# Reading a minibinder's interface with a GNAT acetyltransferase

The starting design is a 78-residue minibinder that lays its second and fourth helices against a GNAT family N-acetyltransferase from Nocardioides.

Target: MTTDAEETLDEATTQTVEVEDGTLEIRLAVTAEDVDAAAHLFENELRPDAVRRFLGHSQHHLLLAYDDDHPVGMLTVIELTYPDRGTEMFIYDMRVAETHRGRGIGHALLDALEPLARDTFCESVWVVTGTGDKNAGARATFKSRGAEEDAERVRYSWRTKVE

Starting binder: MDELKKQINELVAEHKKLFKEYGEDSDDLETLQDLLNEIIIYRDDSALESLSEEEKQMLKNKIKKITLLHNAVIKKIQ

Modelled complex:
Amino acid sequence: MTTDAEETLDEATTQTVEVEDGTLEIRLAVTAEDVDAAAHLFENELRPDAVRRFLGHSQHHLLLAYDDDHPVGMLTVIELTYPDRGTEMFIYDMRVAETHRGRGIGHALLDALEPLARDTFCESVWVVTGTGDKNAGARATFKSRGAEEDAERVRYSWRTKVE
Amino acid sequence: MDELKKQINELVAEHKKLFKEYGEDSDDLETLQDLLNEIIIYRDDSALESLSEEEKQMLKNKIKKITLLHNAVIKKIQ
Repeated sequence: MTTDAEETLDEATTQTVEVEDGTLEIRLAVTAEDVDAAAHLFENELRPDAVRRFLGHSQHHLLLAYDDDHPVGMLTVIELTYPDRGTEMFIYDMRVAETHRGRGIGHALLDALEPLARDTFCESVWVVTGTGDKNAGARATFKSRGAEEDAERVRYSWRTKVE
Repeated sequence: MDELKKQINELVAEHKKLFKEYGEDSDDLETLQDLLNEIIIYRDDSALESLSEEEKQMLKNKIKKITLLHNAVIKKIQ
């Protein structure tokens, strides 16, 4: 009987990263349980139907940063393909738990996005964030990484329901 | 047989067994079905051979994500 000293590799896309005051694991969320465990990082209450539909589309990605198996940061990303521009990545949201801010976790999440963007042949990444004080940290993180502000665009929205 | 085709065939076969036994009672198995539906066409040699190198890399990424979900489901059942 041949004993293989190497354990069978788990095919997890887990990254161990160093941040201020320790190390974290960044993992791709794939199950509903993964998302539910991170509910406290979302601005609004999770909708089970939407969670399932989000996870069931290969162009949707949720990266979670874990401190001892507890989600403390998240990055929600959507691949958008345009007929005349190819594929871009839209950062829908990035959040770091208040108790873990200031440790470079936002940078670690954005670093973890780079291989995903490269492997999907995305040519650019973009995000829309608020101008208020509660978004100042996110804006500073993006700017420090060389992101260019586009102040000349206007976002319009309207309701689609009739009556 | 291409390594990608082998991986897809194995994932589909294992999913059929899990779905038959645990069926519609698992949101994660429904999610896995949706993801597999995106790639099941590449079990066909003609479809797989038509892919560019970029498209093959994108297929590899989809397979990796599907494998992660499949492994997570197996752990819960066991």

Every structure and binding verdict here comes from computation, not measurement. Target residues are always marked as such; all others are the binder's.

Helix 2 runs from target T31 and A32 to the target stretch between R52 and S58. Helix 4 meets target F121 at one end, crosses target L28 and V30, and reaches target E33. Each mutant is compared with its parent, the best design so far.

## T31->I + D34->G + A47->I + L68->A

T31 touches target L55, D34 pairs with target R52, and L68 rests on target T13 and V30. A47 has no regular partner. What do these mutations do to binding?

Result: Negative, by prediction. The binder shifts, and I31 reaches target A32 and R52, but G34 loses the salt bridge and A68 only grazes target L9. Lost side-chain contact may be responsible, though no single mutation can be blamed.

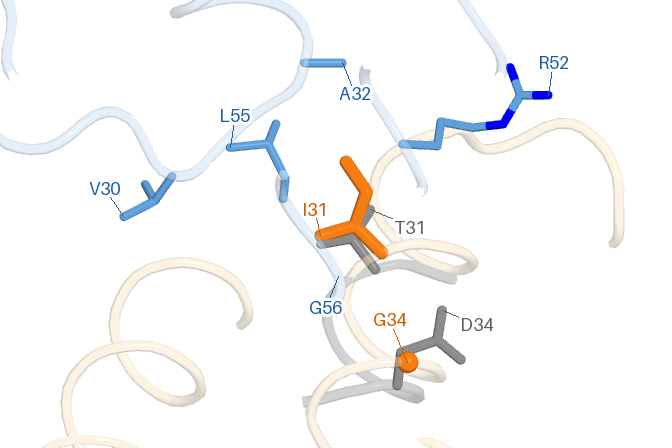
T31->I and D34->G near target A32, R52, L55 and G56, with old side chains gray, new ones orange and target residues blue. Only one of the repeated predictions is pictured each time, with dashes for its possible hydrogen bonds; some don't hold up in repeat predictions, and the text doesn't count them.

## L69->N

L69, on helix 4, lies against target V30 and T31. How would you characterise the effect of asparagine here?

Result: Very unfavourable: predicted binding suffers badly. N69 hydrogen-bonds to the backbone of target V30 but leaves target T31. The new bond probably cannot repay lost hydrophobic packing and the cost of taking an amide out of water.

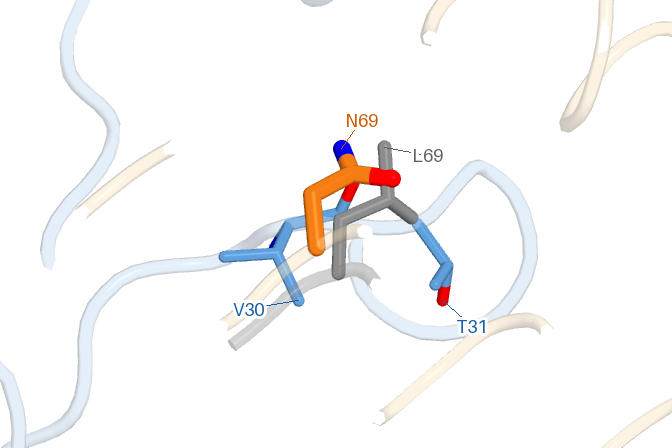
L69->N beside target V30 and T31.

## L35->Y

L35, on helix 2, nestles against target G56, H57 and S58. What does tyrosine do to the bound state?

Result: The modelled bound state is greatly destabilised. No reliable placement emerges, so we can only infer that the ring is too bulky for this spot.

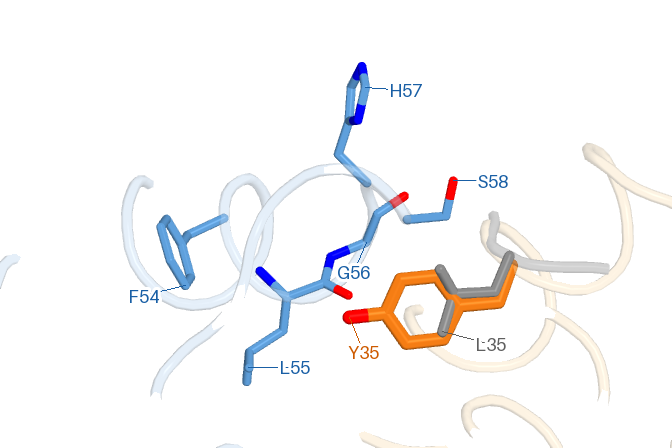
L35->Y laid onto the parent's pose, beside target G56, H57 and S58.

## D27->Y + E38->P + E54->Y + K65->Q

D27 brushes target R52, E38 hydrogen-bonds to target S58, E54 touches target F121, and K65 bonds to the backbone of target H60. Would ordering this mutant give us a better binder?

Result: No, a far worse one is predicted, with an uncertain position on the target. Proline is a plausible culprit, since it disrupts helices and cannot make glutamate's hydrogen bonds, but it is not tested alone.

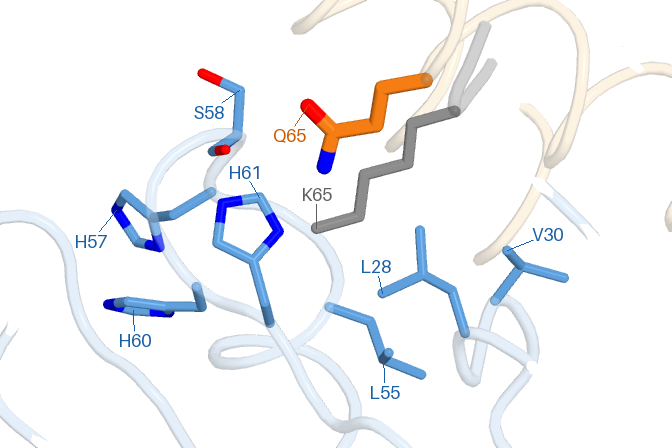
K65->Q near target L28, H60 and H61.

## T31->I

Return to the binder's T31, which leans on target L55 from helix 2. Is isoleucine alone a gain or a loss?

Result: Seemingly a gain in predicted binding, and this mutant becomes the parent. I31 touches target R52 as well as target L55, so replacing a hydroxyl with more hydrocarbon likely improves the packing. Elsewhere, N61 meets target L9 and K64 pairs with target D10. The first mutant's setback thus seems to lie with its other mutations.

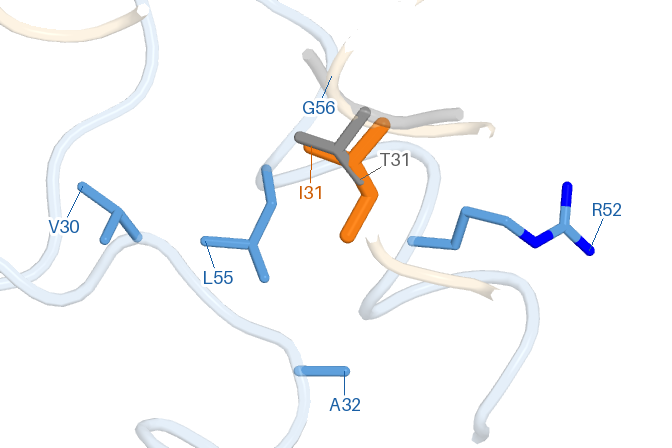
T31->I beside target R52 and L55.

## D28->A

D28, on helix 2, touches target T31 and hydrogen-bonds to the backbone of target A32. What is alanine's effect?

Result: Negative, and the predicted drop is large. A28 keeps neither contact, and several on helix 4 disappear too. Aspartate probably helps position the whole binder, using a bond that a methyl group cannot form.

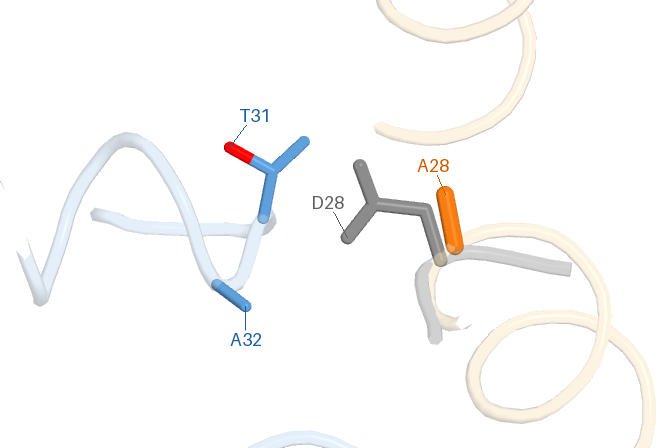
D28->A beside target T31 and A32.

## D27->Q + E54->D + K60->S + L68->F

D27 skims target A32 and R52, E54 meets target F121, and L68 covers target T13 and V30. K60 makes no lasting contact. How does binding respond?

Result: Unfavourably: computed binding falls steeply. Q27 gains a bond to the backbone of target P48 and D54 stays on target F121, but F68 loses target T13 and nearby helix 4 contacts vanish. The rigid ring may fit poorly, though the mutations cannot be separated.

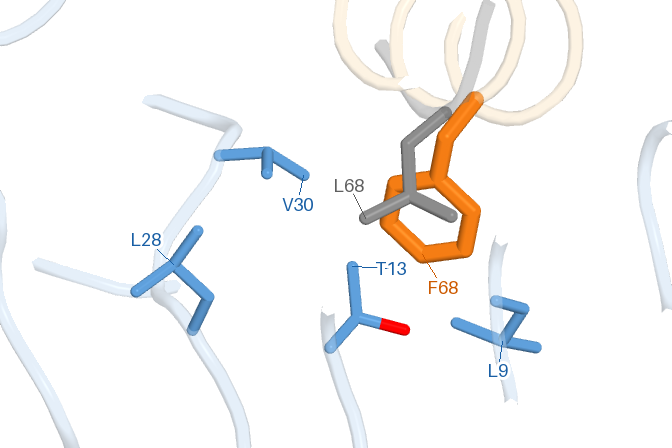
L68->F near target L9, T13, L28 and V30.

## D27->R

D27 sits at the edge of the interface, scarcely reaching target A32 and R52. What impact does reversing its charge have on the bound state?

Result: The predicted bound state is essentially unaltered, and the parent stays. R27 touches target A32 and forms a salt bridge with target D36, which may be worth little where water competes for both charges.

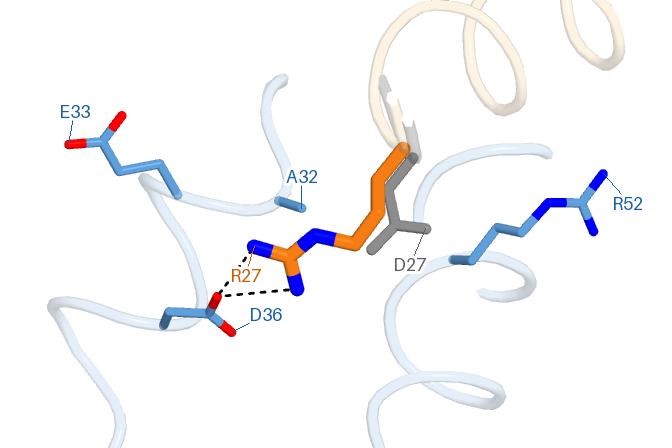
D27->R near target A32, D36 and R52.

## I31->W + E38->R + M58->L + K60->E

I31 lies on target R52 and L55, E38 bonds to target S58, and M58 touches target F121, while K60 has no settled partner. Would this order bring a better binder?

Result: No, a much worse one is expected, and the modelled complex is too uncertain to read. Tryptophan may crowd its site, and arginine cannot accept hydrogen bonds as glutamate does, but neither explanation is isolated.

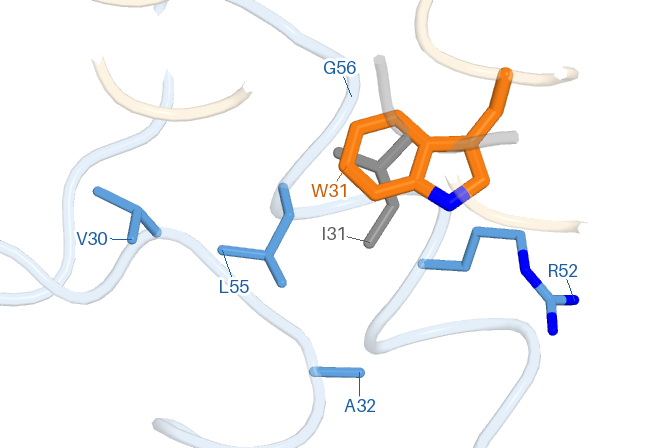
I31->W near target A32, R52 and L55.

## D34->Y

In this parent, D34 on helix 2 simply rests against target G56. In your view, is tyrosine a gain or a loss?

Result: Seemingly neither; the prediction is a wash, so D34 stays. Y34 also rests on target G56, suggesting room for a ring but little for it to gain.

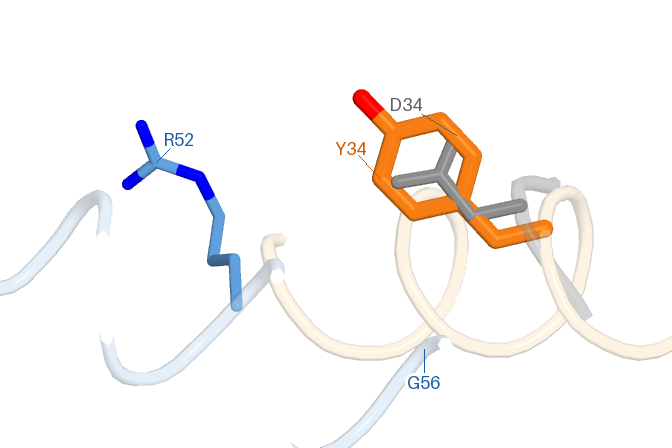
D34->Y near target R52 and G56.

## E30->Y + I31->Q + Q57->L + N61->R

E30 forms a salt bridge with target R52, and I31 touches target R52 and L55. Q57 meets target F121, and N61 bonds to the backbone of target D119. Which word describes the effect on binding?

Result: Negative, heavily so in the prediction, which finds no dependable binding arrangement. Removing a charge partner while making position 31 polar could undermine helix 2, although the helix 4 mutations may contribute.

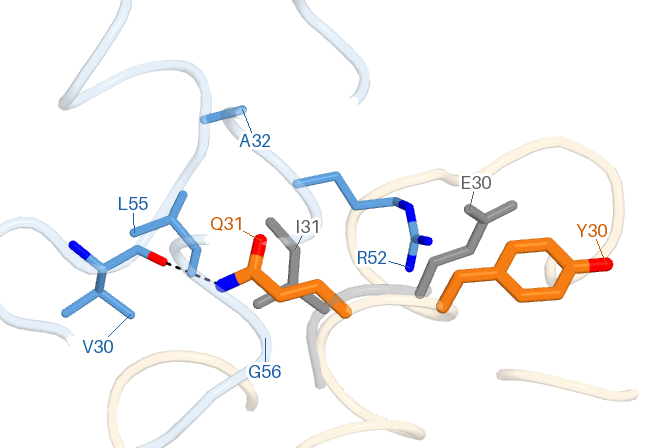
I31->Q and E30->Y near target R52 and L55.

## A72->N

A72, on helix 4, only just reaches target T31. How would you describe asparagine's effect?

Result: Unfavourable: predicted binding suffers greatly. N72 makes fuller contact with target T31, yet N61 leaves target L9 and K64 loses target D10. Perhaps the larger, polar side chain nudges the helix out of place.

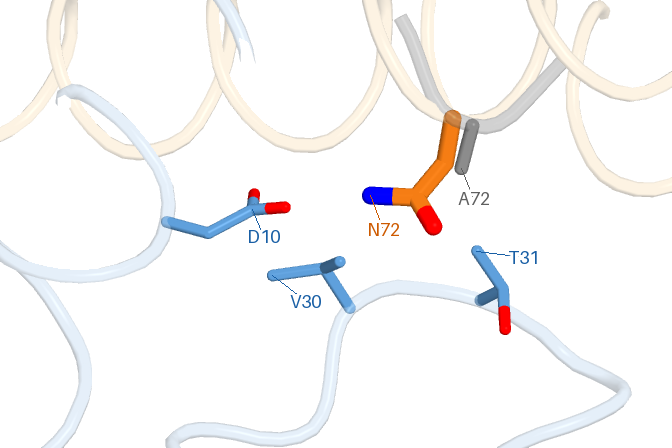
A72->N near target D10, V30 and T31.

## E54->Q + M58->I + K65->R + H70->K

On helix 4, E54 and M58 touch target F121, while K65 lies on target L28 and V30 and bonds to target H60 and H61. H70 has no consistent contact. What happens to the bound state?

Result: It is predicted to be stabilised, and this mutant becomes the parent. R65 hydrogen-bonds to the target backbone at L55, H57, S58 and H60. Q54 and I58 remain on target F121, and K70 stays unengaged. Arginine's broad guanidinium group suits a cluster of backbone carbonyls, a plausible explanation, but the credit belongs to the whole set.

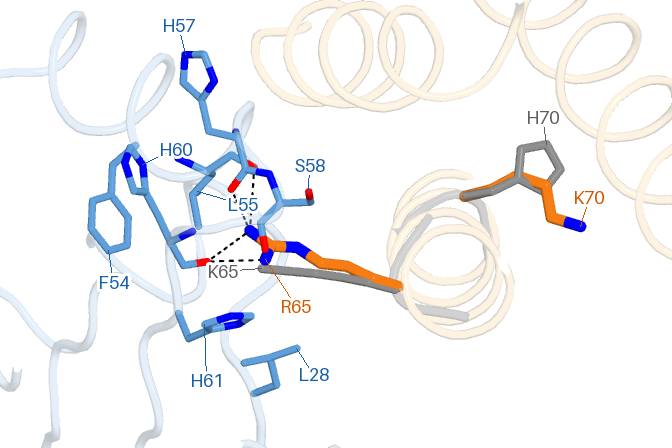
K65->R and H70->K, with target L28, L55, H57, S58 and H60.

## D34->S

D34 still sits against target G56. Would ordering the serine mutant give us a better binder?

Result: No, a roughly equivalent one is predicted, and it is not kept. S34 retains target G56, while L68 slips off target T13. As with tyrosine, the charge here appears dispensable.

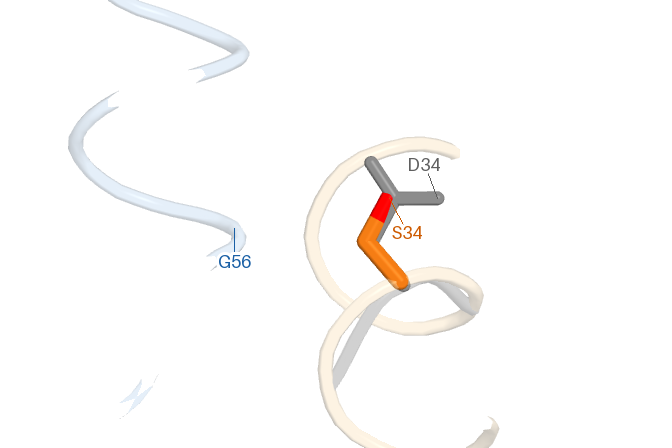
D34->S beside target G56.

## N9->D

N9 is on helix 1, away from the interface. Would you call aspartate a gain or a loss?

Result: Seemingly neither; predicted binding is about level, and the parent stands. D9 also finds no partner, so its charge is probably too distant to matter.

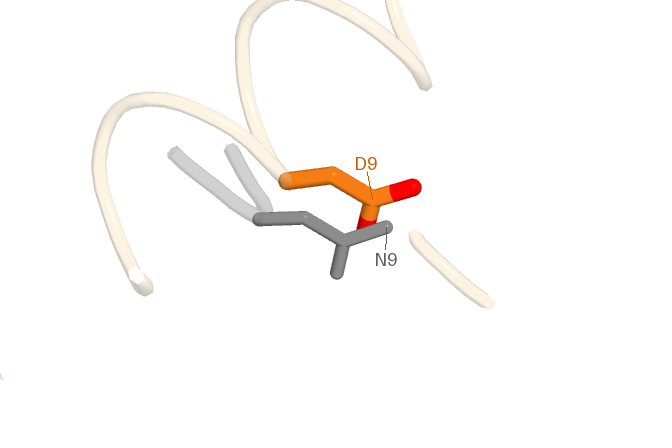
N9->D, with no target residue near enough to draw.

## What this target asks of a binder

The best design carries T31->I + E54->Q + M58->I + K65->R + H70->K and is predicted, in a confidently modelled complex, to bind far better than the start.

Final binder: MDELKKQINELVAEHKKLFKEYGEDSDDLEILQDLLNEIIIYRDDSALESLSEQEKQILKNKIKRITLLKNAVIKKIQ

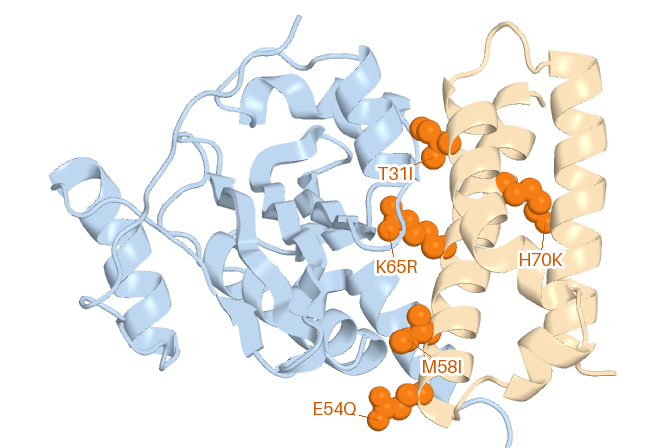
The final complex, with the target pale blue, the binder pale orange and side chains that differ from the start as orange spheres.

On helix 2, the predictions favour aspartate at 28 for the backbone of target A32, and medium-sized aliphatic side chains at 31 and 35 for the target surface from R52 to S58. Glutamate at 38 likely suits target S58, although it is only changed alongside other residues.

On helix 4, they favour leucine at 69 over target V30 and T31, and a small residue at 72. Evidence from combined mutations also supports leucine at 68, and arginine at 65 for the target's loop backbone, with 54, 57 and 58 gathered around target F121.

Positions 9, 27 and 34 tolerate the single mutations tried. The predictions argue against a bulky ring at 35, trimming 28 to alanine, and asparagine at 69 or 72: a new contact seems to offer little when it displaces those already holding the helices in place.